Engineer: A tryptophan on one of the target's strands faces the binder. The target is a NigD-like C-terminal beta sandwich domain-containing protein from unclassified Bacteroidota.

Target: MTVSCHKPKLVGEFYLTAKTKALNPFSGYEKLTFKDDTAPDEILLGDARINNIIKAYIGDESGDFVLWEQDYSRFVNDQYEINITLSTYLEEPYLSIHFRDLVDGYTIYSGFKIRDDSIIGRFYDSILIHQVWYHHIYYDTMKYQTHPFPADIQRFPVKSYYSVTSGVVKIDFSDDSSLELDKIEWTQ

Starting minibinder: MRFYLFLGEYRIRFEILDDDDDDDDPDYVVEVEDGISVDELAAEHGFPSIDRLVRFARELYRRYRR

A model of the two together, with the target as the first chain:
């Protein structure tokens, strides 16, 4: 039935700049090797770098909508998934790091606001991680979005360390162990 | 306030119980109608938390409801 008096209109567009997208250095197919203090090395395989323009609208009679951009890379093995995601929340671009434990079934997040194509956040001027000196490494505490956290999880991420040139370089866990980046096998 | 947000191919029902205009942490009920969990939807769309998804939806509603 075509009795609607209003055609949906585009009412907002919220896109990432190329410089902001470059804050994730990966093409999406890299191979990441992490050293684990308490276990064998973790090897995560990149399976794409994806850019989406997403439609969002409120379910009212108008159907007026916005478009916003998401750009992410995903690195995964049988146990862990790490996503590096750039997206806008209306006018405010944001870099998110999602850590998922596929065996224990939880997801933990950290992230940074972006202003003028740069991460806004706390950082180390230099830090030694797995025998490599890194410079200007951003860090953030990792948090659940829902409460309570499952009581039977003994080991979970508490702090992330991010390099705009190397990606996630370290994850600290609640038991004082860490995953530390050992090697990136770049594609391109 | 009660509304639906359509985000990509997902339909999400919000019920935001916000009687205080100053409250940055409103009470809410959020349900995804397509069987994916809200946690999975937030992660898939790059939201750092469900709270950020809710703030995004609330702001869209405030700006563009009509």

What surrounds that tryptophan?

Analyst: Target W68 lies among I54, V66 and Y89, near a strand that pairs with the binder's first strand. All structures and binding effects here are computed, not measured, and may be mistaken.

Engineer: Each mutant edits the parent sequence, our best binder so far. I only have budget for improvements. Does F47Y with L60I qualify?

Analyst: Loop residue F47 rests against target W68 and Y89; L60, in helix 2, meets I58, V66 and L90. It doesn't; predicted binding drops sharply. No reliable pose emerges. These greasy patches may dislike an added hydroxyl or altered branching.

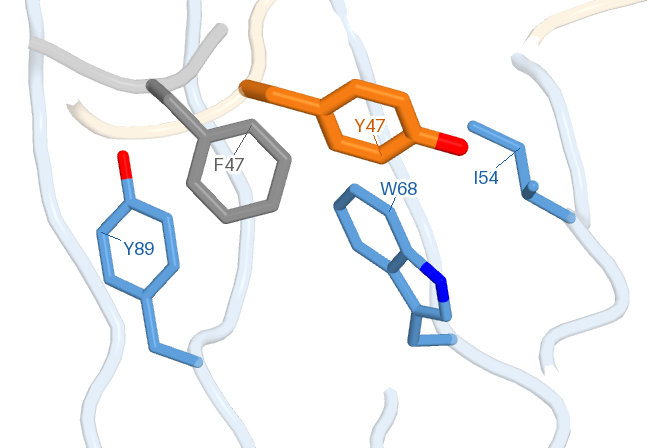
F47Y overlaid on the earlier pose near target I54, W68 and Y89, with the old side chain gray, the new orange and target residues blue. Only one of the repeated predictions is pictured each time, with dashes for its possible hydrogen bonds; the discussion ignores those that don't recur across predictions.

Engineer: Characterise F3Y, E40W and F56P together.

Analyst: F3 touches target I58, E40 forms a salt bridge with R100, and F56 covers A56, W68, Y89 and L90. Severely impaired binding is predicted, with uncertain placement. Proline plausibly disrupts helix 2, though it isn't tested alone.

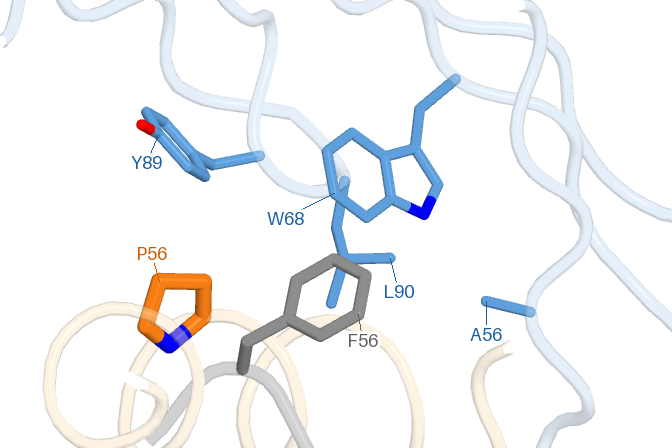
F56P beside target A56, W68, Y89 and L90.

Engineer: In what direction, if any, would R66I move binding?

Analyst: This terminal arginine makes a backbone hydrogen bond with target D60. Downward, by prediction. Isoleucine only grazes D60, S62 and D64, and a positive charge probably suits that acidic loop better.

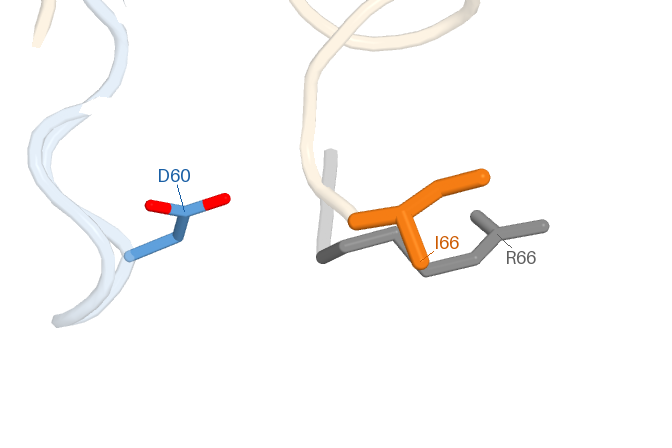
R66I beside target D60.

Engineer: What would you anticipate from F6D with E40K?

Analyst: F6 pairs backbones with target Y57 and leans on it; E40 bridges to R100. A steep predicted decline, without a trustworthy pose. Aspartate favors strands poorly, and lysine could repel R100.

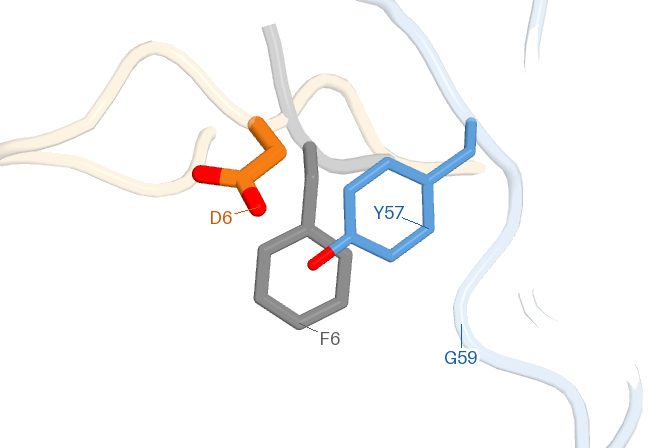
F6D overlaid on the earlier pose near target Y57 and G59.

Engineer: How do F6L, A43G and Y64W affect recognition?

Analyst: F6 lies against target Y57 and G59, A43 against H98 and Y109, and Y64 against V11 and V66. Modelled recognition suffers badly. The pose is unresolved; glycine might loosen helix 1, or tryptophan might crowd its neighbors.

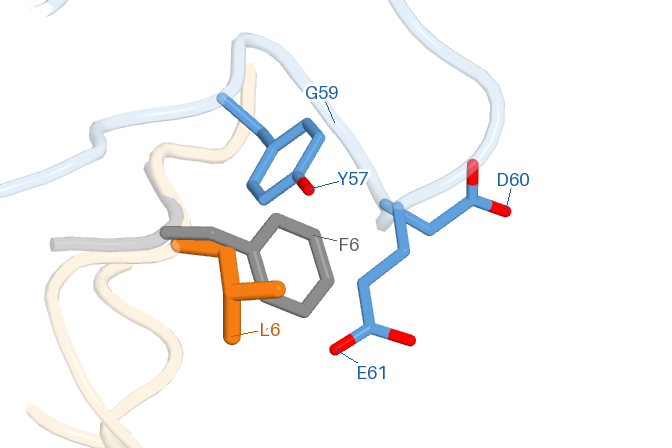
F6L near target Y57, G59, D60 and E61.

Engineer: What happens with E40D, Y61M and R63Y?

Analyst: E40 and R63 form salt bridges with target R100 and E91 respectively, while Y61 touches I58. Binding probably deteriorates. There is no dependable pose, but shortening one charged partner and neutralising the other could weaken both bridges.

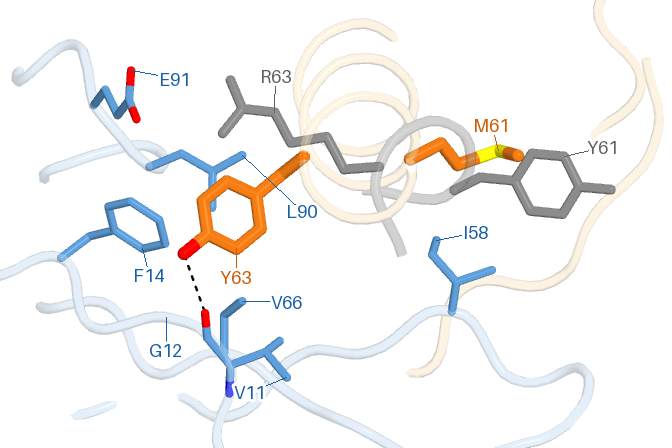
R63Y and Y61M near target I58, V66, L90 and E91.

Engineer: Is F3L with E59M worth my budget?

Analyst: F3, on the first strand, contacts target I58; E59, in helix 2, contacts L90. It isn't; predicted binding falls a long way. Without a credible pose, the contacts offer no explanation.

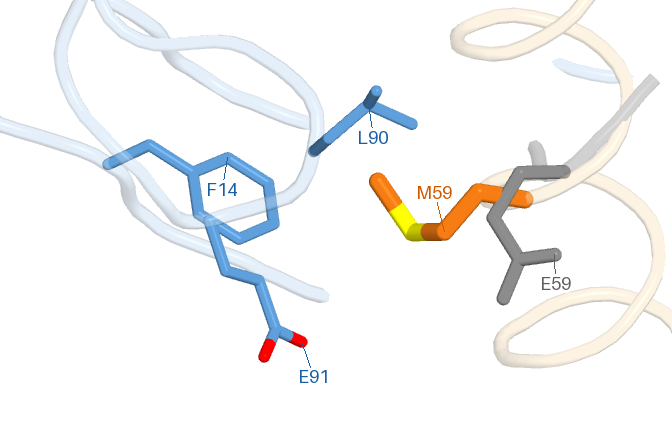
E59M near target F14, L90 and E91.

Engineer: Characterise Y61F, Y64A and R66I.

Analyst: The tyrosines cover target I58, V11 and V66, and R66 bonds with D60. Impaired binding is expected, and placement is uncertain. R66I already scores poorly alone, so the tyrosine edits are hard to judge.

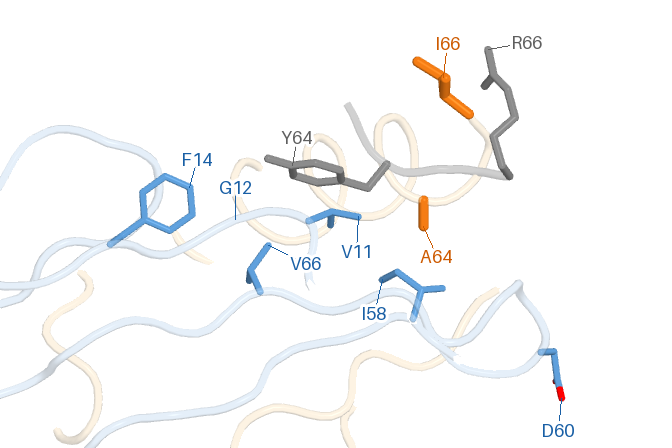
Y64A and R66I near target V11, I58, D60 and V66.

Engineer: Which way would L7F with L60V move binding?

Analyst: L7 touches target W68, and L60 sits among I58, V66 and L90. Far downward in the prediction, with no settled pose. Both mutants with a beta-branched residue at 60 fare badly, hinting that this helix position prefers leucine, but each carries another edit.

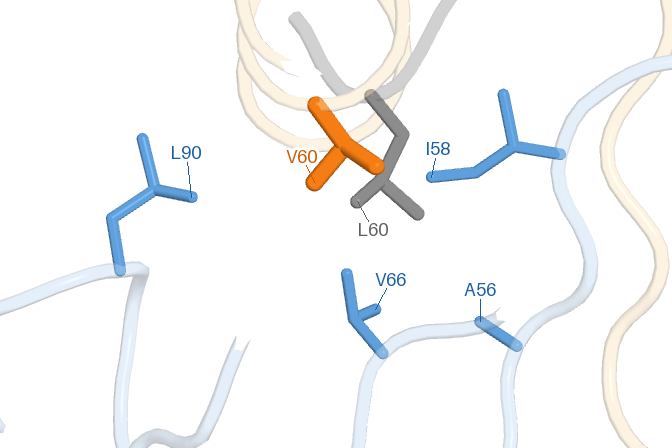
L60V among target A56, I58, V66 and L90.

Engineer: What do you expect from A42V, H45F and I50V?

Analyst: A42 skims target H98, H45 lies against I54 and W68 with a backbone bond to Q70, and I50 touches Q145. A predicted improvement, making this the parent sequence. F45 retains histidine's contacts, V42 reaches Y109, and V50 eases away from Q145. Phenylalanine may suit the nonpolar patch better, though credit can't be separated.

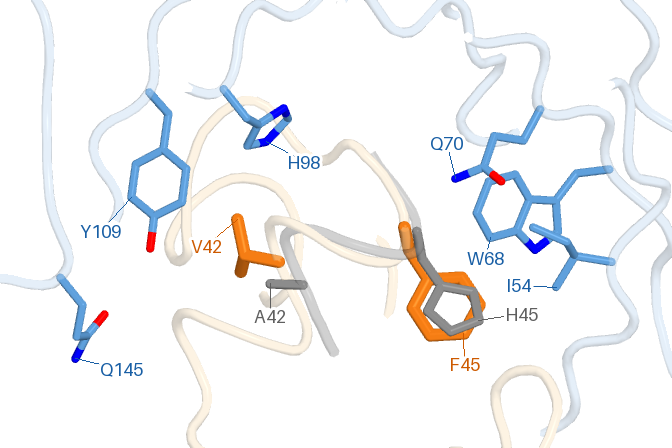
H45F and A42V near target I54, W68, Q70, H98 and Y109.

Engineer: How does recognition respond to L5V, F45S and V50A?

Analyst: L5 meets target I58, F45 covers I54 and W68, and V50 brushes Q145. Predicted recognition suffers greatly. S45 keeps the backbone bond to Q70 but leaves the patch uncovered, while V5 and A50 recede. Lost hydrophobic contact is the likely cost.

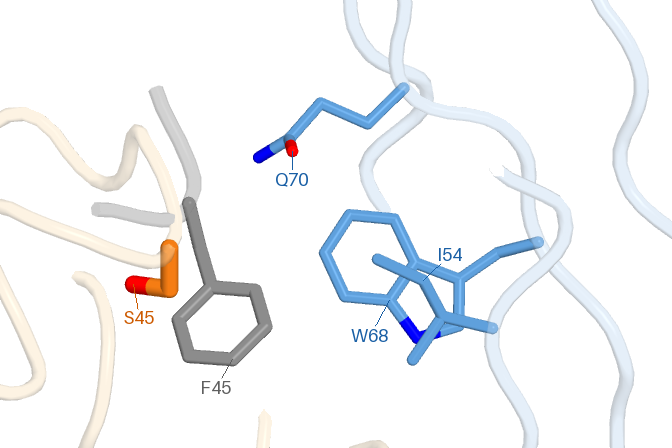
F45S near target I54, W68 and Q70.

Engineer: What happens when the binder carries L7I?

Analyst: L7, on the pairing strand, rests on target W68. Binding probably improves, and this becomes the parent sequence. I7 touches W68 only lightly, while binder P48 gains target G111. Isoleucine's preference for strands may matter more than direct contact.

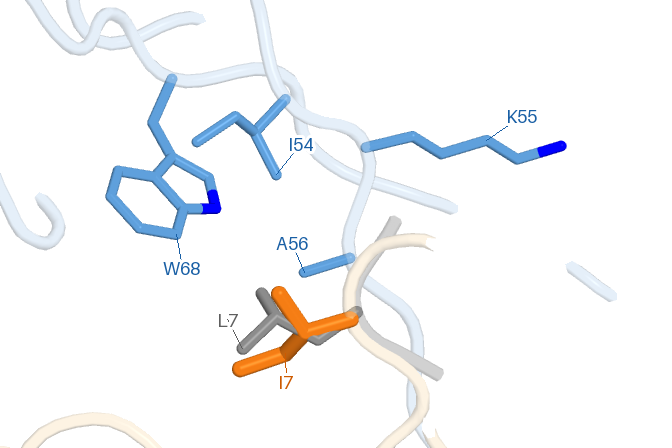
L7I near target I54, K55, A56 and W68.

Engineer: Does V30F qualify for my budget?

Analyst: V30, in strand 3, has no lasting target contact. It doesn't; computed binding goes down. F30 also stays clear, yet binder D39 and V42 lose hydrogen bonds to target Q145 and H98. The extra bulk may shift the binder's fold.

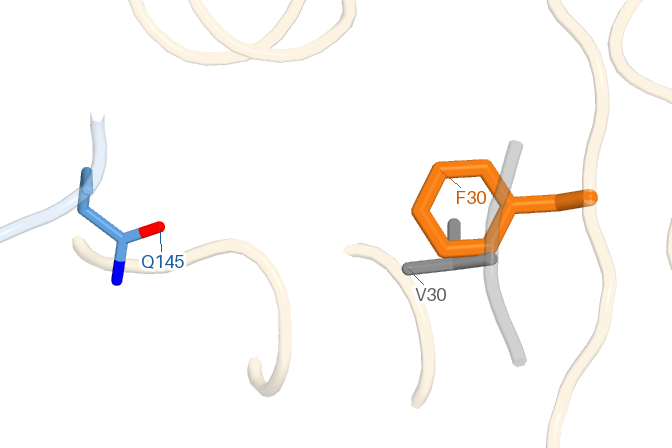
V30F shown with target Q145.

Engineer: Characterise D39S with Y64I.

Analyst: D39 hydrogen-bonds to target Y109 and Q145, and Y64 lies against V11 and V66. Essentially unchanged binding is predicted, so the parent sequence stays. S39 loses those bonds and I64 shifts to target D64. The original contacts may be dispensable, or the edits may offset each other.

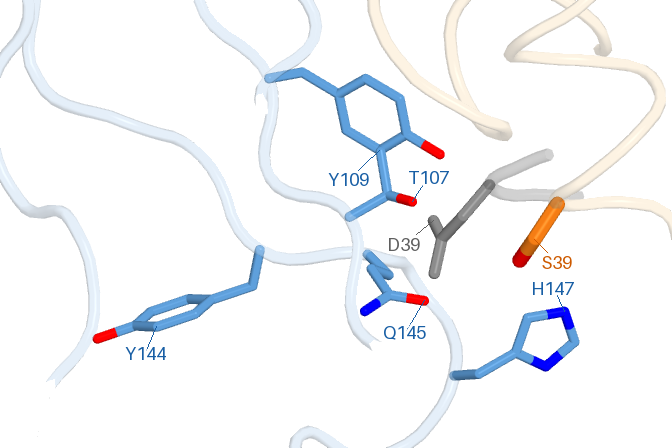
D39S near target Y109, Y144, Q145 and H147.

Engineer: Where would F6I, A43W and P48D take binding?

Analyst: F6 pairs with target Y57, A43 touches H98, and loop residue P48 meets Y89, Y94 and G111. Upward, by prediction, giving a new parent sequence. I6 preserves the pairing, W43 spreads across E81, N83, H98, R100 and T107, and D48 hydrogen-bonds to S96. Broader coverage and a polar partner plausibly help, but no edit is isolated.

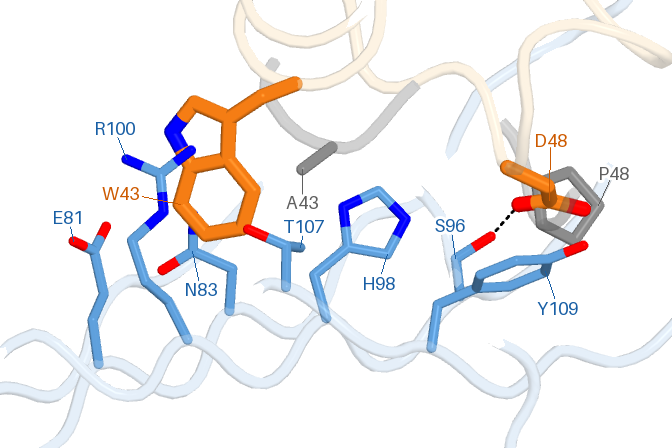
P48D and A43W near target E81, N83, S96, H98, R100, T107 and Y109.

Engineer: What would you anticipate from D39N with R58K?

Analyst: D39 now just brushes target Q145 and T146, and R58 makes no persistent contact. A predicted improvement, and both edits are kept. N39 remains peripheral and K58 stays clear, while binder W43 gains target F99. These contacts don't clearly explain the gain.

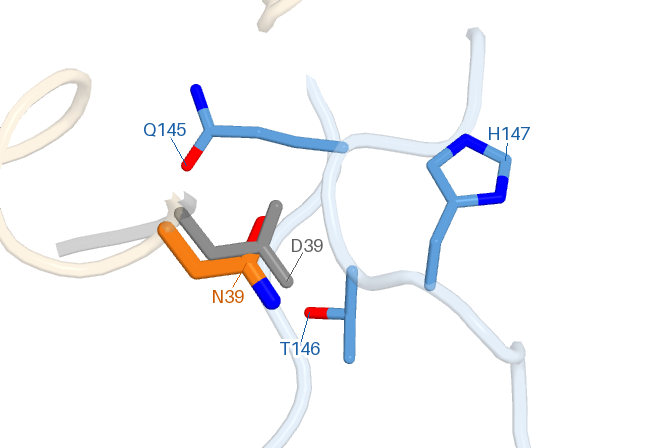
D39N near target Q145, T146 and H147.

Engineer: Which design is best overall?

Analyst: That last mutant, with a confidently modelled interface and predicted binding far above the start. It carries F6I, L7I, D39N, A42V, A43W, H45F, P48D, I50V and R58K.

Final sequence: MRFYLIIGEYRIRFEILDDDDDDDDPDYVVEVEDGISVNELVWEFGFDSVDRLVRFAKELYRRYRR

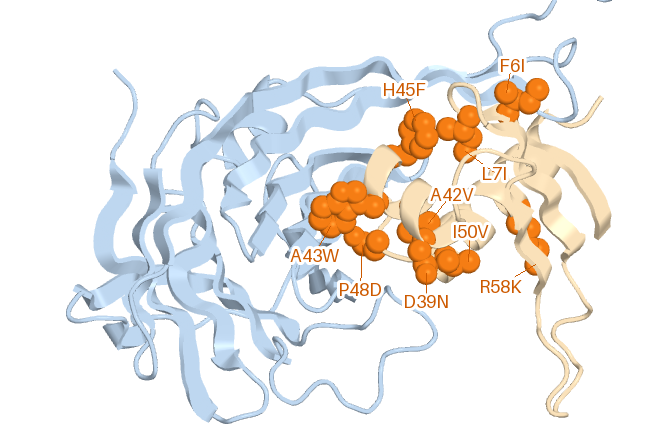
The final complex, with the target pale blue, the binder pale orange and side chains differing from the start as orange spheres.

Engineer: So what does this target want?

Analyst: The predictions favor a binder strand pairing with target K55, Y57 and G59, with isoleucine at binder 7 and accepted at 6. They favor large hydrophobic side chains, binder F45, F47, F56 and L60, over target I54, V66, W68, Y89 and L90. The best design also lays W43 across target H98 and R100, offers D48 to S96 and H98, and pairs R63 with E91, though these preferences come from combined edits.

They disfavor bulk at binder 30 and isoleucine replacing R66 beside the acidic loop. More tentatively, avoid proline in helix 2, beta-branching at 60, disrupting the charge pairs, and shrinking the side chains at 5 and 45.